Scientist: The target is glucan 1,6-alpha-glucosidase from Lacticaseibacillus paracasei subsp. paracasei. Its site spans a helical stretch and neighbouring strands, and the binder is an 83-residue miniprotein.

Target: MNVEAALAAPESVFYTYQQLIALRHEHDIVVHGAFTLLATVPGVMAYYRTLGTARWLVVANLTATIQPFHLPAPLKQVLITNLPGTPGETLAPYQTFAAVID

Starting binder: GSFEDFLRIAKIIRENGFSFDIAIFLAIAIYNEMPGKPLTPKRIKKLKKFAKYAAKYADLDPEEDEEEFKEKFKEGFREVLSD

Predicted complex (target, then binder):
């Protein structure tokens, strides 16, 4: 394993952190949004943040295996994701995203 | 990693005043890099130091000091994952 491969994650984590700070500054929902936990299979975490007409969905597969997850509504815009592609009926290992949802 | 480890990481970050979403995403980012790396007392100490540092800058609008913050943030993150 080379040093660059071992260090790639800090850059992506900082980028994600930077995006989240920017989103907090731009959107009151991050600070003031109501929280609603969704029912999921063990190892998957999903919740809404809601403020006014805006609703965000946050989803994470916290396991090393593929897990089922059915989107409750169409995504309008992916805000942050750690893996490329749009979620379907499953979540890849450790797949995590936040998105505007209808 | 275990789900209990994720929850403990998230709690430590959250206790430093982060909004819920930021704490969750940082915890996931650390947790995703931890397969094969147990959450020992030593790693917990490093995590607390990292979270405290990151929180110090969470309420500031980055300007000319962004590069210094970025480098120290990355250093802290690497320290959490080091043995």
């Amino acid at each position: 394993m080379n040093v660059e491969a071992a260090l790639a994650a800090p850059e992506s984590v900082f980028y994600t952190y930077q995006q989240l700070i920017a989103l907090r500054h731009e959107h009151d929902i991050v600070v003031h949004g109501a929280f609603t936990l969704l029912a999921t299979v063990p190892g998957v975490m999903a919740y809404y943040r809601t403020l006014g007409t805006a609703r965000w969905l946050v989803v994470a597969n916290l396991t090393a295996t593929i897990q089922p997850f059915h989107l409750p509504a169409p995504l309008k815009q992916v805000l942050i994701t750690n893996l490329p592609g749009t979620p379907g009926e499953t979540l890849a290992p450790y797949q995590t995203f936040a998105a505007v949802i209808d | 990693g275990s789900f209990e480890d994720f929850l403990r990481i998230a709690k430590i970050i959250r206790e430093n005043g982060f909004s819920f979403d930021i704490a969750i995403f940082l915890a996931i980012a650390i947790y995703n890099e931890m397969p094969g790396k147990p959450l020992t007392p030593k790693r917990i100490k490093k995590l607390k130091k990292f979270a405290k540092y990151a929180a110090k800058y969470a309420d500031l609008d980055p300007e000319e000091d962004e590069e210094e913050f970025k480098e120290k943030f990355k250093e802290g993150f690497r320290e959490v994952l080091s043995d």

Colleague: Every structure and outcome here is a model's prediction, with no experimental test behind it.

Scientist: The first trial is F69M. Binder Phe69, in helix 4, rests against target Phe14 and Tyr17. What happens?

Colleague: The rank is about the same, so the baseline, our best design so far, stays. Methionine keeps only Phe14, and binder Lys70 loses its salt bridge to target Glu11. Neither that bridge nor the Phe69 ring seems essential.

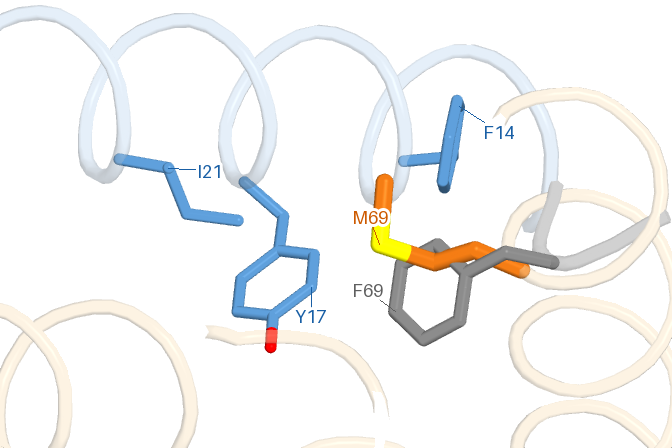
F69M beside target Phe14, Tyr17 and Ile21, with the old side chain gray, the new one orange and target residues blue. Only one of the repeated predictions is pictured each time, with dashes for its possible hydrogen bonds; the text counts only contacts that most of the models share.

Scientist: What about D61T+K70V? Binder Asp61 has no stable contact, while Lys70 pairs with target Glu11 and touches Phe14.

Colleague: Computed binding drops sharply. Val70 retains Phe14 without the salt bridge, Thr61 stays unengaged, and binder Glu66 loses its hydrogen bond to target Gln18. Either substitution could be responsible.

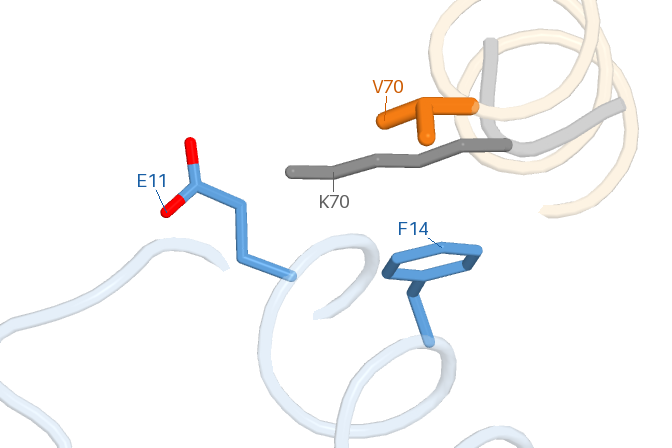
K70V with target Glu11 and Phe14.

Scientist: F73Y adds a hydroxyl to a helix 4 ring lying against target Val13, Phe14 and Tyr17.

Colleague: It ranks far lower. Tyrosine keeps those partners, but contacts elsewhere with target Pro10, Glu11 and Tyr17 are lost. Burying a polar hydroxyl in this hydrophobic patch is probably costly.

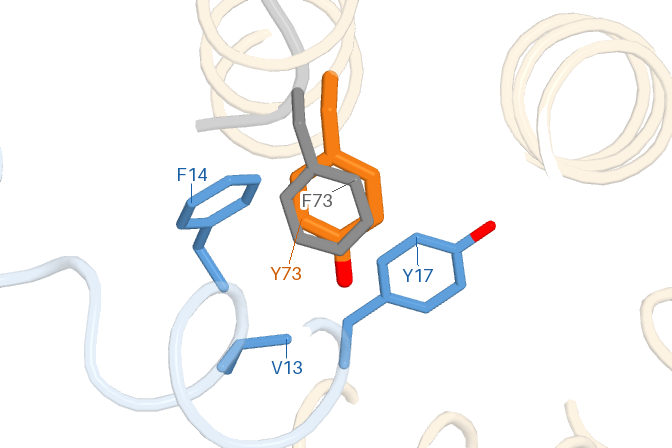
F73Y among target Val13, Phe14 and Tyr17.

Scientist: D59W+K70W replaces the binder residues that form salt bridges with target Arg24 and Glu11, respectively.

Colleague: Computed binding falls steeply. The model cannot place the binder reliably, so there are no contacts to explain why.

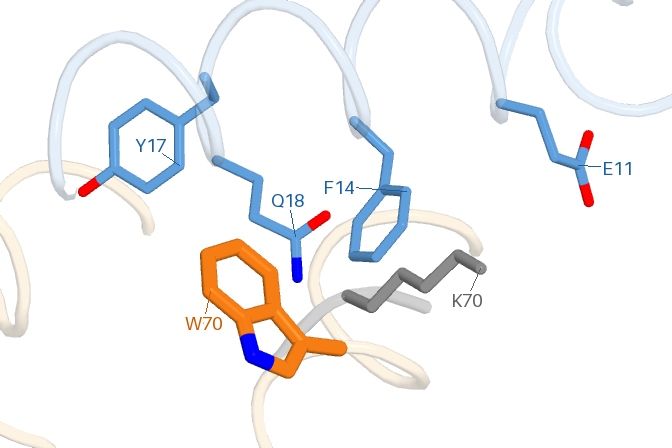
K70W near target Glu11, Phe14, Tyr17 and Gln18.

Scientist: And I28L+Y31F, in helix 2? Binder Ile28 touches target Ala60 and Thr96, and binder Tyr31 meets Leu62 and Tyr94.

Colleague: That ranks lower. Leu28 trades Ala60 for Tyr94, and Phe31 loses Leu62. The pair may fit the strand surface less closely.

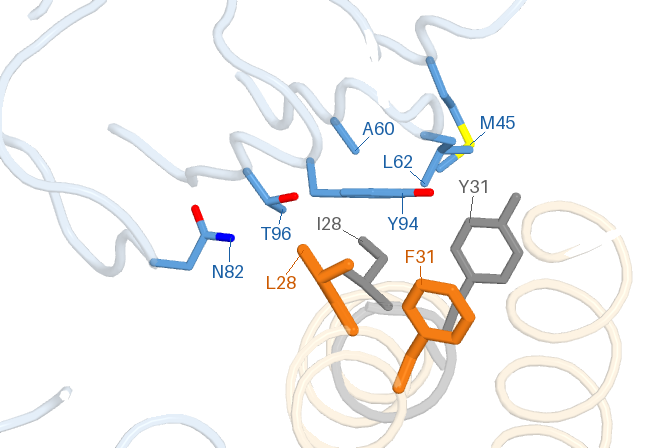
I28L+Y31F with target Ala60, Leu62, Tyr94 and Thr96.

Scientist: Next is F6Y+I28D+D59N. On the target, the old phenylalanine touches Met45 and Leu62, the isoleucine Ala60 and Thr96, and the aspartate Arg24.

Colleague: There is a large fall in computed binding. Tyr6 keeps only Leu62, Asp28 hydrogen-bonds to target Asn82, and Asn59 lacks the salt bridge. Swapping hydrophobic packing for a charge at 28 plausibly hurts, though its effect is not isolated.

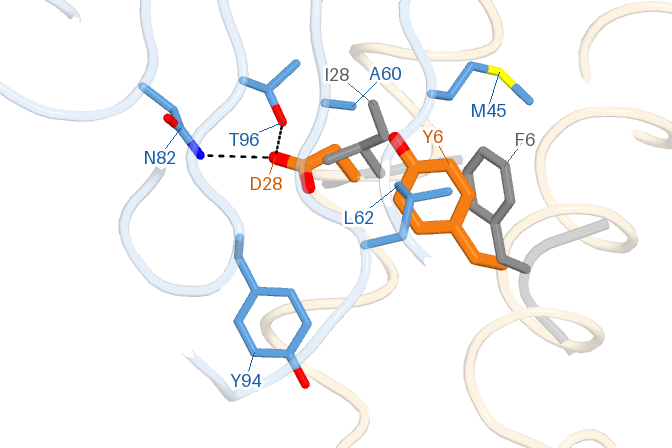
I28D+F6Y around target Met45, Ala60, Leu62 and Asn82.

Scientist: A54M is in helix 3, where the alanine makes a backbone hydrogen bond with target Tyr17.

Colleague: Computed binding goes up, and this becomes the baseline. Met54 lies against Tyr17, suggesting that the longer side chain covers the ring better. Contacts also shift elsewhere, with binder Ala29 gaining target Thr16 and binder Ile28 losing Ala60.

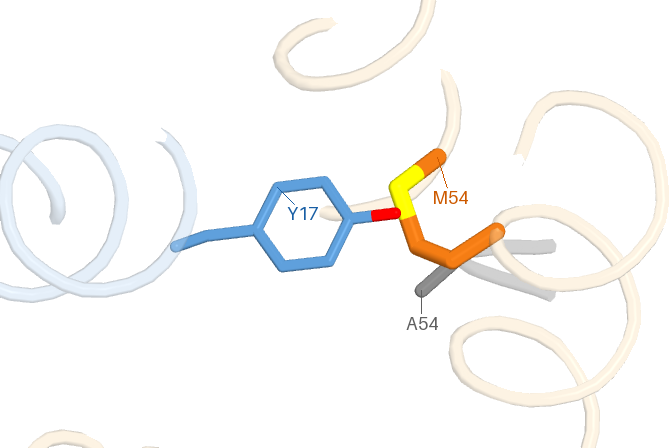
A54M beside target Tyr17.

Scientist: How about L26M+I28M? In this baseline, binder Leu26 touches target Tyr17, and binder Ile28 touches Leu62.

Colleague: The pair ranks higher and is carried forward. Met26 reaches target Thr16, Tyr17 and Leu20, Met28 meets Tyr94, and polar links to target Arg24 and Gln18 return. Flexible methionines may follow the surface better, but neither earns the credit alone.

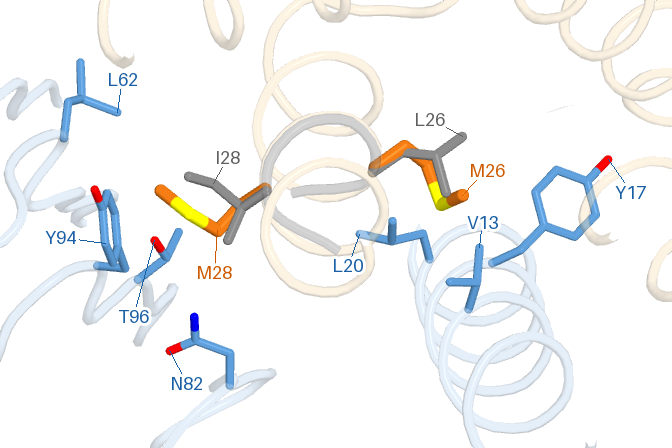
L26M+I28M with target Tyr17, Leu20, Leu62 and Tyr94.

Scientist: E33D shortens a helix 2 side chain that leans on target Ala9.

Colleague: Computed binding goes down. Asp33 only grazes that region, and helix 4 loses contacts with target Pro10 and Glu11. Glutamate's extra reach probably matters.

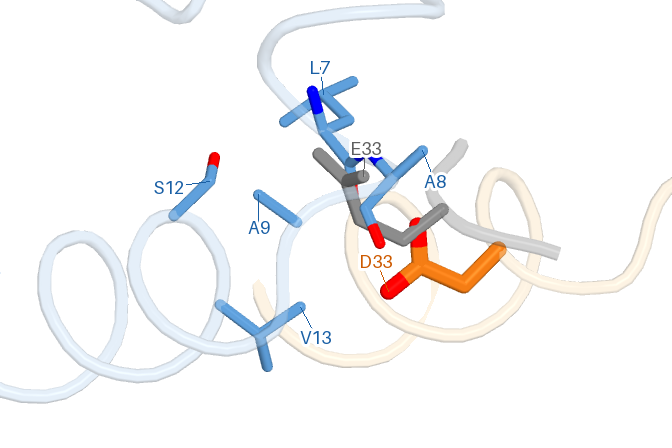
E33D near target Leu7, Ala8, Ala9 and Val13.

Scientist: Then M28V+Y57W+F69H? On the target, the methionine touches Tyr94, the tyrosine brushes Tyr17, and the phenylalanine contacts Phe14 and Tyr17.

Colleague: The rank hardly moves, so the baseline stays. Trp57 spreads over target Phe14, Tyr17, Gln18 and Ile21, while Val28 and His69 make only glancing contact. Gains and losses may cancel.

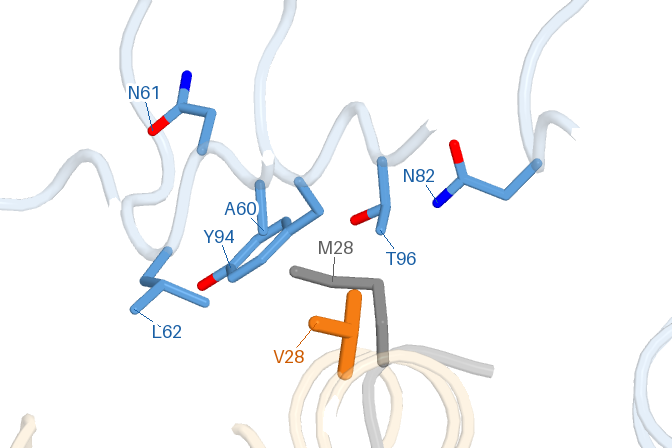
M28V with target Ala60, Leu62, Tyr94 and Thr96.

Scientist: K74L replaces a helix 4 lysine that lies along target Pro10 and Glu11, forming a salt bridge with the latter.

Colleague: Computed binding is essentially unchanged, and lysine stays. Leucine touches both residues, so the charge seems dispensable.

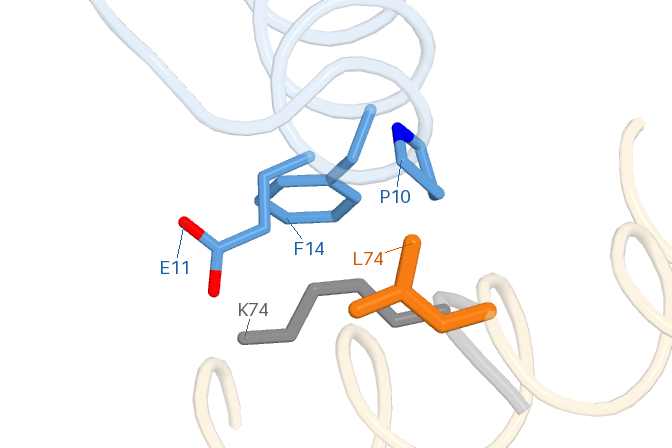
K74L beside target Pro10, Glu11 and Phe14.

Scientist: M54A restores alanine where binder Met54 now has both packing and a backbone hydrogen bond with target Tyr17.

Colleague: It ranks far below the baseline. Ala54 still touches Tyr17, but the hydrogen bond goes. This single reversal supports methionine's value, probably through fuller coverage of the ring.

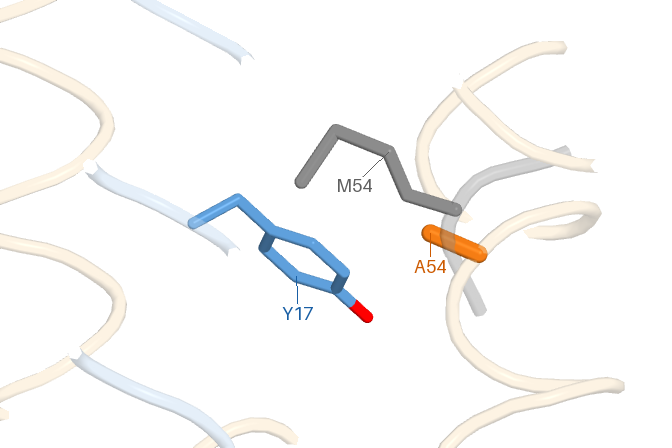
M54A beside target Tyr17.

Scientist: What of N32R+D61P+E66S? Binder Asn32 skims target Asn82 and Tyr94. In the binder loop, Asp61 has no regular partner and Glu66 hydrogen-bonds to target Gln18.

Colleague: Computed binding rises, and all three enter the baseline. Arg32 settles against Tyr94, Pro61 brushes target His25, and Ser66 has no lasting contact. Binder Tyr31 gains a hydrogen bond to target Leu62's backbone. Arginine's reach or a loop stiffened by proline could help, but their effects cannot be separated.

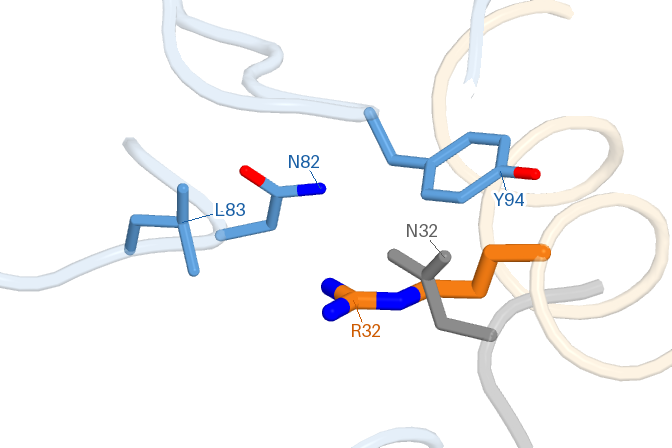
N32R with target Asn82, Leu83 and Tyr94.

Scientist: Consider K70W+F77E. Binder Lys70 engages target Glu11 and Phe14, while binder Phe77 covers Ala9, Pro10 and Val13.

Colleague: This ranks much lower. Trp70 meets target Phe14, Tyr17 and Gln18 but loses Glu11, Glu77 keeps only Val13, and binder Tyr31 leaves target Leu62. A charge on the nonpolar patch is a plausible cause, as is tryptophan's bulk.

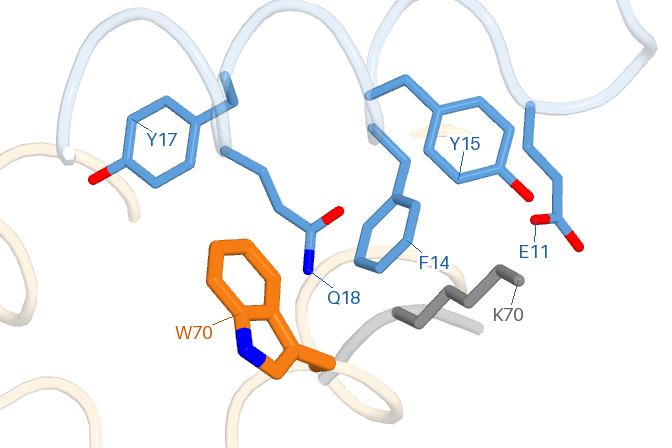
K70W among target Glu11, Phe14, Tyr17 and Gln18.

Scientist: F20E changes a helix 2 ring that sits against target Phe35 and Tyr47.

Colleague: Computed binding holds roughly level, and the baseline is retained. Glu20 touches the same residues, perhaps through its methylene groups while its charge faces water.

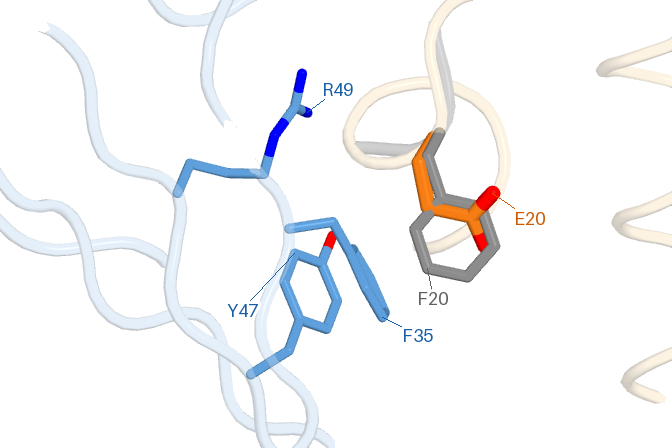
F20E near target Phe35, Tyr47 and Arg49.

Scientist: And L7K, in helix 1, where the leucine only grazes target Met45?

Colleague: It ranks about level and is not kept. Lys7 finds no stable partner, and contacts elsewhere with target Met45 and Ala9 lapse. The position seems peripheral.

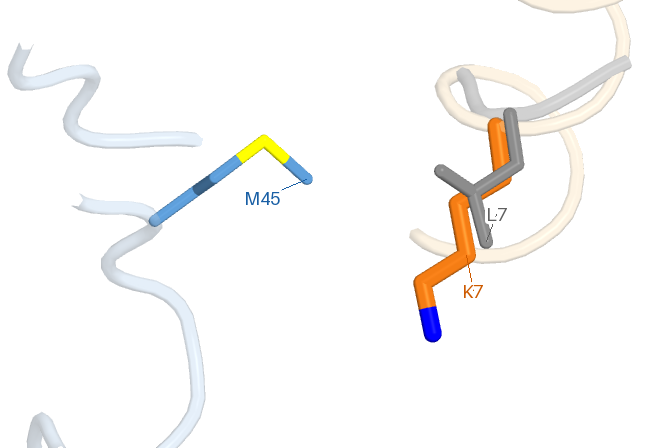
L7K near target Met45.

Scientist: Which design comes out best overall?

Colleague: The one carrying L26M+I28M+N32R+A54M+D61P+E66S. It ranks far above the start, and its interface is predicted with confidence.

Its sequence: GSFEDFLRIAKIIRENGFSFDIAIFMAMAIYREMPGKPLTPKRIKKLKKFAKYMAKYADLPPEEDSEEFKEKFKEGFREVLSD

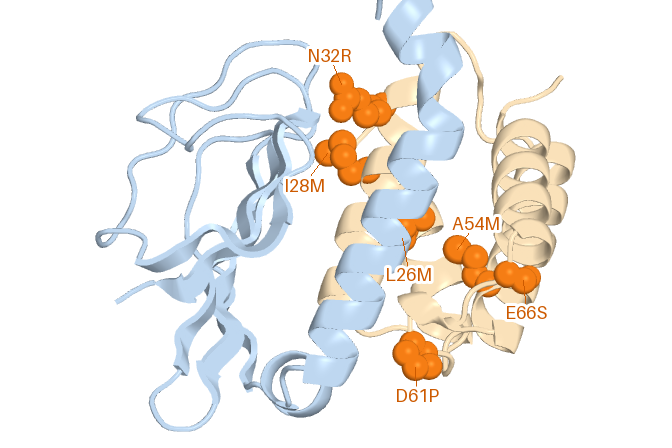
The final complex, with the target pale blue, the binder pale orange and side chains that differ from the start as orange spheres.

Scientist: So what does this target want from a binder?

Colleague: The predictions favor hydrophobic cover over its helical stretch. Binder Met54 against target Tyr17 has the clearest support, with binder Met26 also reaching Tyr17 and Leu20. Binder Phe73 covers target Val13, Phe14 and Tyr17, and binder Phe77 extends that cover to Ala9 and Pro10.

Toward the strands, binder Phe25 sits among target Leu20, Ile80 and Phe97, and binder Asp21 bonds to Tyr47 and Arg49, though neither position is varied. Binder Met28, Tyr31 and Arg32 gather long or aromatic side chains around target Tyr94. Binder positions 7, 20, 69 and 74 tolerate the substitutions tried.

The predictions disfavor a hydroxyl at 73, alanine at 54 and aspartate at 33. They also lean against acidic residues at 28 or 77 and against replacing Lys70, although that evidence comes only from combined substitutions.